The target is an HPr domain-containing protein from Lentisphaerae bacterium RIFOXYA12_FULL_48_11.

Target sequence: MTRTNLEICSKEITQRMVCQIPGELSVENSALIAKIANNSNSRVTIESEGSTYTAHSILKLLSIDIAKGDLVIISACGEDAEETVRSIGVLLMEGVSGYLHSDSCQPSLV

Starting minibinder sequence: SEIIDIIDEIVIGLLDRFMSIKEAVENNPGVSPEFIKEYEESYKEFLKSLKSKLKEILKIIEEAESQ

All structures here are predicted, and every effect on binding is computed from them rather than measured.

The first mutant changes the binder's leucine 54 to tryptophan and scores far below the starting design, which remains the incumbent. Leu54, on the second helix, lies against the target's Leu59 and Leu62. With tryptophan the complex cannot be modelled reliably, perhaps because the large ring does not fit there.

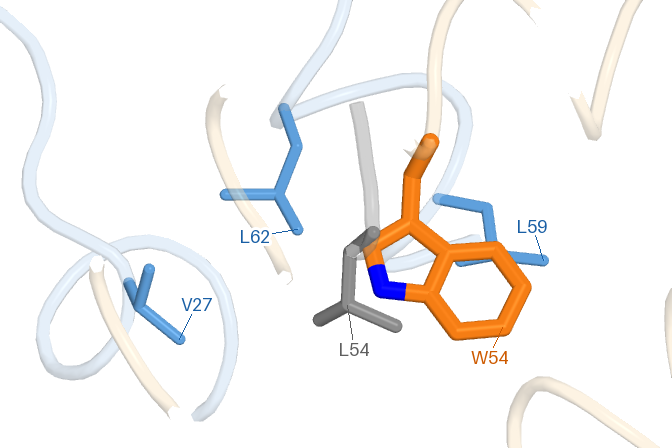
Leucine 54 to tryptophan near target Val27, Leu59 and Leu62, with the old side chain gray, the new one orange and target residues blue. These views use one predicted model apiece and draw its polar contacts as dashes; the text goes by what most predictions agree on, which may be fewer bonds.

Changing isoleucine 4 to glutamine and methionine 19 to tyrosine, both on the first helix, gives a mutant that scores below the incumbent. Gln4 still meets the target's Leu59, but is a more polar partner for it. Tyr19 only grazes the target's Ser108, where Met19 has no stable contact. Either mutation could be responsible.

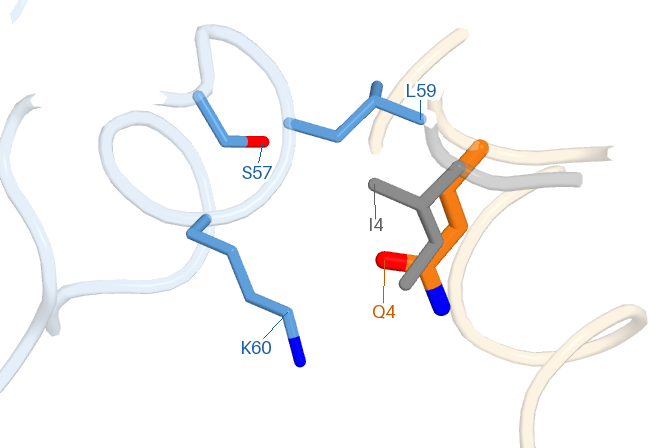
Isoleucine 4 to glutamine near target Ser57, Leu59 and Lys60.

Isoleucine 4 to tryptophan with leucine 15 to tyrosine scores far below the incumbent. The original side chains rest on the target's Leu59 and Val27, respectively. With aromatic rings at both positions, the binder's placement becomes uncertain. Crowding is plausible, but cannot be assigned to either ring.

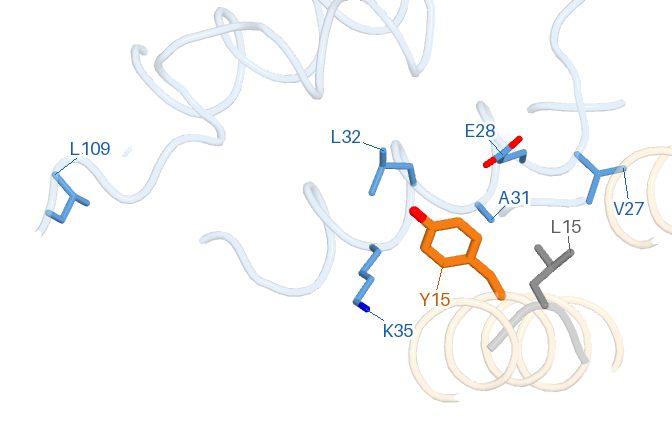
Leucine 15 to tyrosine near target Val27, Glu28, Ala31, Leu32, Lys35 and Leu109.

With valine 11 to serine, the mutant scores below the incumbent. Val11, on the first helix, touches the target's Ile58, and the serine version yields no dependable model of the complex. A small hydroxyl side chain is probably a poor cover for this hydrophobic spot.

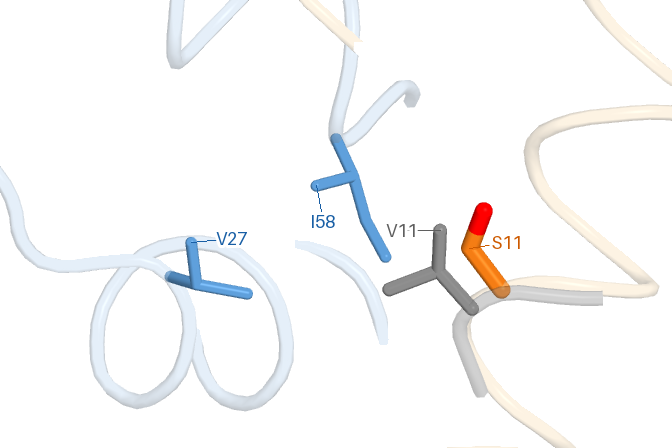
Valine 11 to serine near target Val27 and Ile58.

Leucine 47 to methionine scores above the incumbent and is carried forward. On the second helix, Leu47 lies against the target's Glu28, and Met47 keeps that contact while also reaching Val27. Its longer, flexible, unbranched chain seems to let it settle across both.

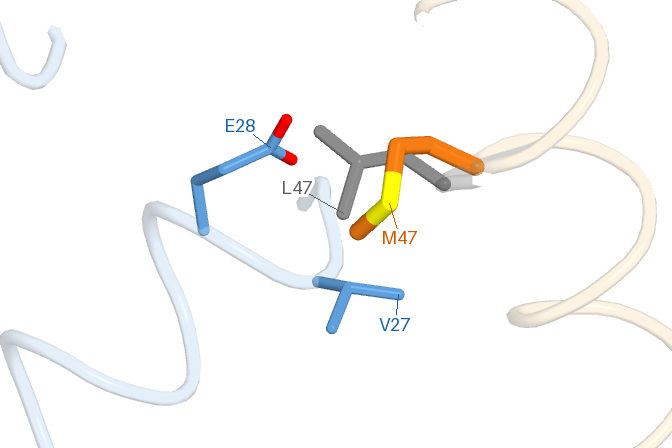
Leucine 47 to methionine near target Val27 and Glu28.

Together, tyrosine 43 to lysine and lysine 51 to tyrosine score below the incumbent. Tyr43 rests against the target's Glu28 and hydrogen bonds to it, whereas Lys43 has no lasting contact despite its complementary charge. Lys51 forms a salt bridge with the target's Glu24 and a hydrogen bond to the backbone of Leu25, and lies along Val27 and Leu62. Tyr51 keeps the nonpolar contacts, but its only polar link is a hydrogen bond to Glu24. These losses apparently outweigh a new hydrogen bond from the binder's Lys55 to the backbone of the target's Leu62.

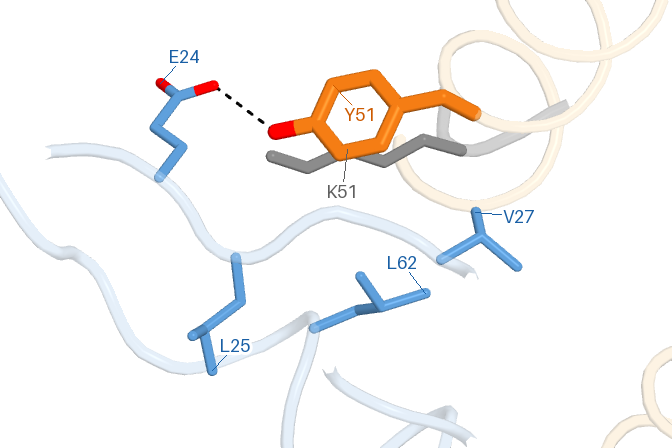
Lysine 51 to tyrosine near target Glu24, Leu25, Val27 and Leu62.

Isoleucine 4 to aspartate scores below the incumbent. Asp4 still touches the target's Leu59 and adds a salt bridge with Lys60. A nonpolar partner for Leu59 appears to be worth more than this ion pair, which also fits the earlier glutamine mutant.

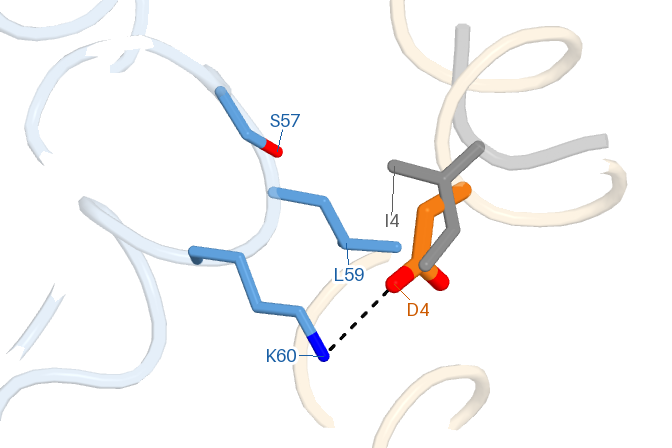
Isoleucine 4 to aspartate near target Ser57, Leu59 and Lys60.

The mutant with lysine 51 to threonine scores below the incumbent. Short and uncharged, Thr51 loses the polar links to the target's Glu24 and Leu25 and only brushes Val27 and Leu62. A new contact between the binder's Met19 and the target's Leu109 does not seem to compensate.

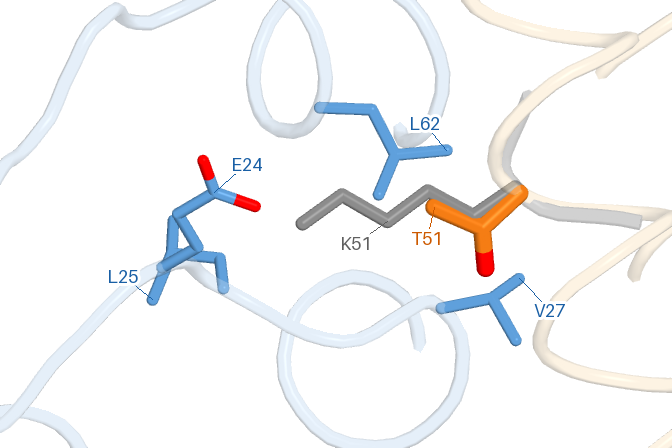
Lysine 51 to threonine near target Glu24, Leu25, Val27 and Leu62.

Changing aspartate 16 to tyrosine on the first helix scores below the incumbent. Asp16 has no consistent partner, while Tyr16 leans on the target's Lys35. The binder's Leu15 and Met19 also pick up the target's Ala31 and Glu28, respectively. These added contacts do not explain the drop.

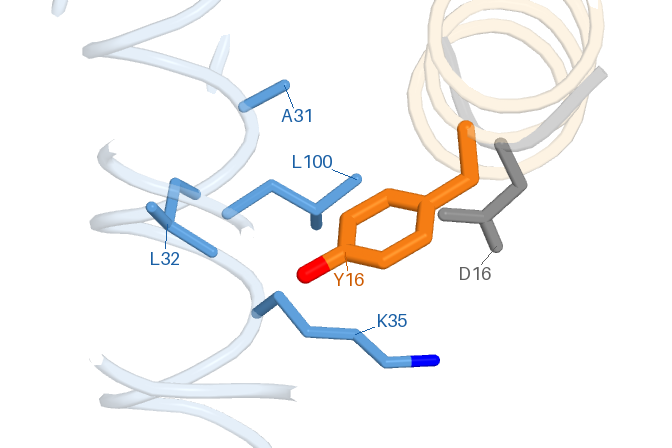
Aspartate 16 to tyrosine near target Ala31, Leu32, Lys35 and Leu100, with the old binder laid onto the new pose.

Aspartate 16 to leucine scores far above the incumbent and takes its place. Leu16 sits against the target's Leu32 as well as Lys35. Nearby, the binder's Ile12 gains the target's Ala34, Leu15 gains Ala31 and Met19 gains Glu28. Tyrosine brings some of the same changes without the benefit, so the likely advantage is a compact aliphatic side chain that fits against Leu32.

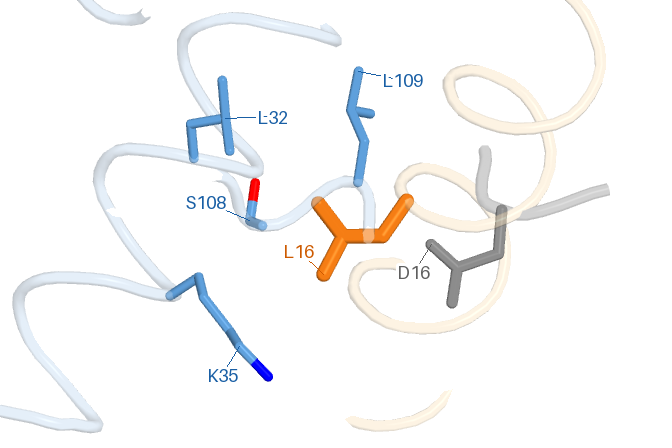
Aspartate 16 to leucine near target Leu32, Lys35, Ser108 and Leu109.

Serine 20 to asparagine scores level with the incumbent, or close to it, and is not kept. Ser20 has no regular contact, and Asn20 hydrogen bonds to the backbone of Val110, the target's last residue. A bond to a chain end, which may be mobile and exposed to water, plausibly adds little.

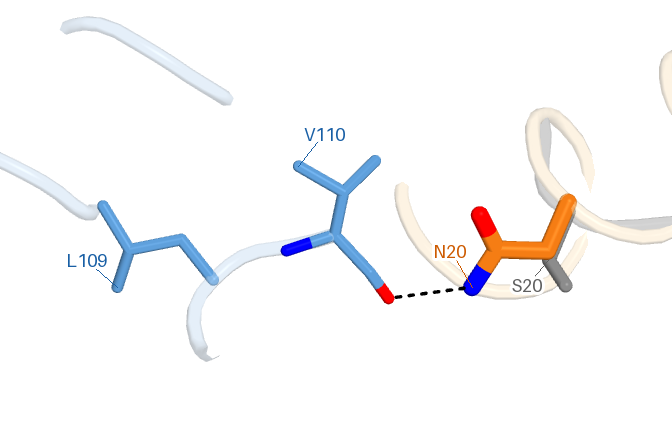
Serine 20 to asparagine near target Leu109 and Val110.

A mutant combining aspartate 8 to asparagine with tyrosine 43 to phenylalanine scores far below the incumbent. Asp8, on the first helix, hydrogen bonds to the target's Ser57 and the backbone of Ile58 and Leu59. Asn8 keeps these bonds, but lacks the charge and no longer nestles against Ile58. Phe43, without a hydroxyl, loses the hydrogen bond to the target's Glu28 and hardly reaches it. Elsewhere, the binder's Glu62 gains a salt bridge with the target's Lys60, and its Met19 leaves the target's Val96. The two mutations' effects cannot be separated.

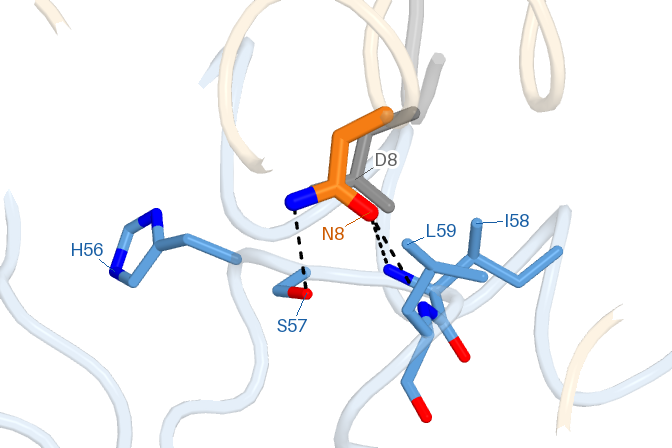
Aspartate 8 to asparagine near target His56, Ser57, Ile58 and Leu59.

Methionine 47 to phenylalanine scores far below the incumbent. Phe47 holds on to the target's Val27 but loses Glu28, which both leucine and methionine touch. The rigid ring may be unable to adapt to this surface as an aliphatic chain does.

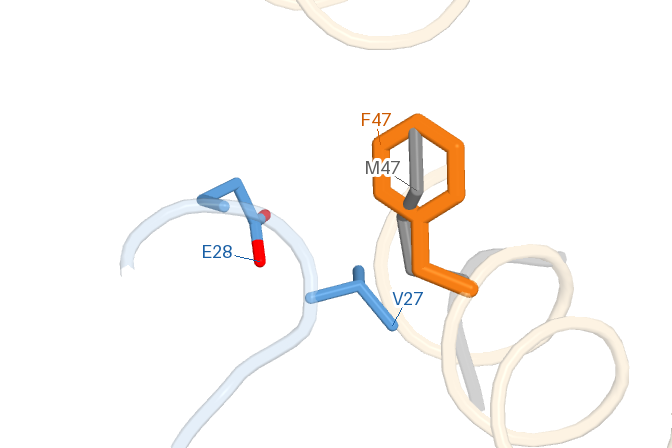
Methionine 47 to phenylalanine near target Val27 and Glu28.

With lysine 51 to tryptophan, the mutant scores far below the incumbent. Trp51 covers the target's Val27 and Leu62 but makes no polar link to Glu24 or Leu25. The binder's Met47 and Met19 lose the target's Glu28 and Val96, respectively, although its Glu62 pairs with the target's Lys60. Every replacement tried at position 51 gives up the salt bridge and backbone bond, suggesting that lysine's charged tip matters.

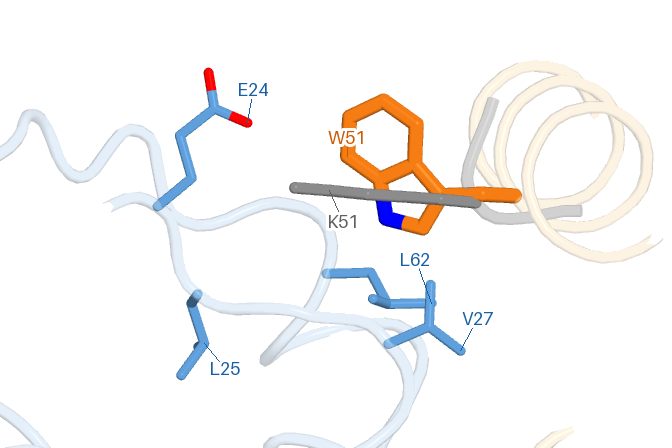
Lysine 51 to tryptophan near target Glu24, Leu25, Val27 and Leu62.

Leucine 15 to threonine with methionine 19 to isoleucine scores above the incumbent, and both mutations are carried forward. Thr15 retains the target's Val27 and Ala31 and adds Glu28. Ile19 retains the target's Glu28 and Leu32 but gives up Val96. Shorter, beta-branched side chains may let the first helix sit more snugly, though neither mutation can be credited alone.

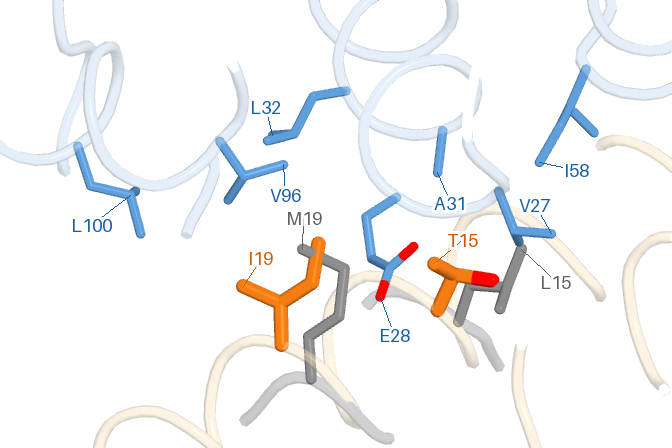
Leucine 15 to threonine and methionine 19 to isoleucine near target Val27, Glu28, Ala31, Leu32, Ile58, Val96 and Leu100.

Glutamate 23 to glycine scores about even with the incumbent, which stays. Removing this first-helix side chain ends its contact with the target's Leu100, while the binder's Leu58 picks up the target's Lys60. The Leu100 contact is probably minor, or its loss is offset.

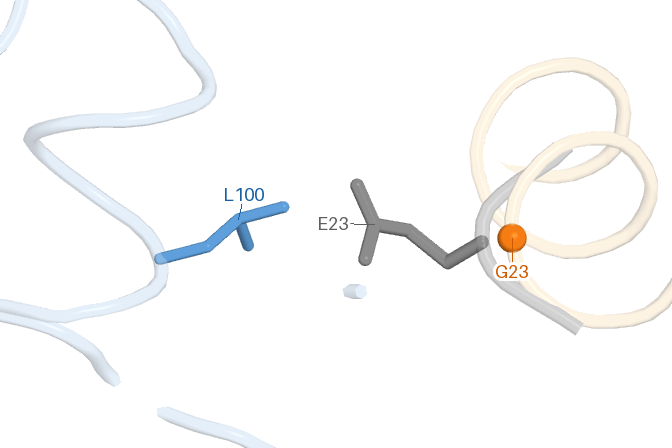
Glutamate 23 to glycine near target Leu100.

Tyrosine 43 to arginine with leucine 50 to phenylalanine scores about the same as the incumbent and is not adopted. Arg43 replaces tyrosine's hydrogen bond and packing at the target's Glu28 with a salt bridge. Phe50 rests on the target's Val27, which Leu50 only skims. The binder's Leu58 gains the target's Lys60, while its Ile4 loses the target's Leu59. The gains and losses may simply cancel.

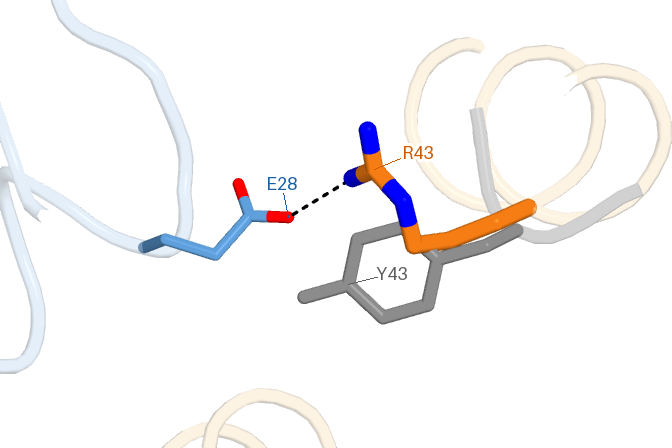
Tyrosine 43 to arginine near target Glu28.

The best design overall carries leucine 15 to threonine, aspartate 16 to leucine, methionine 19 to isoleucine and leucine 47 to methionine. It scores far above the starting design, and its interface is predicted with confidence.

Final sequence: SEIIDIIDEIVIGLTLRFISIKEAVENNPGVSPEFIKEYEESYKEFMKSLKSKLKEILKIIEEAESQ

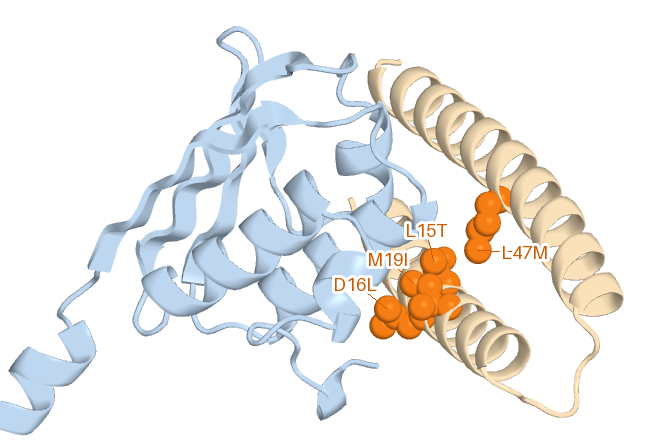
The final complex, with the target pale blue, the binder pale orange and side chains that differ from the start as orange spheres.

The predictions favor aliphatic cover for the target's hydrophobic surface: Ile4 and Leu54 of the binder against Leu59, Val11 against Ile58, Leu16 against Leu32 and Lys35, and flexible Met47 across Val27 and Glu28. The binder's Thr15 and Ile19 are favored as a pair.

Among polar contacts, the predictions most clearly favor the binder's Lys51, which reaches the target's Glu24 and Leu25 backbone. They also support keeping the binder's Asp8 at the target's Ser57 to Leu59 and a partner for the target's Glu28 at binder position 43, tyrosine or possibly arginine, although this evidence comes from double mutants. They disfavor aromatic rings at binder positions 16, 47, 51 and 54, and polar side chains at 4 and 11. Extra polar bonds at the margins, to the target's Lys60 or Val110, bring no predicted gain in these mutants.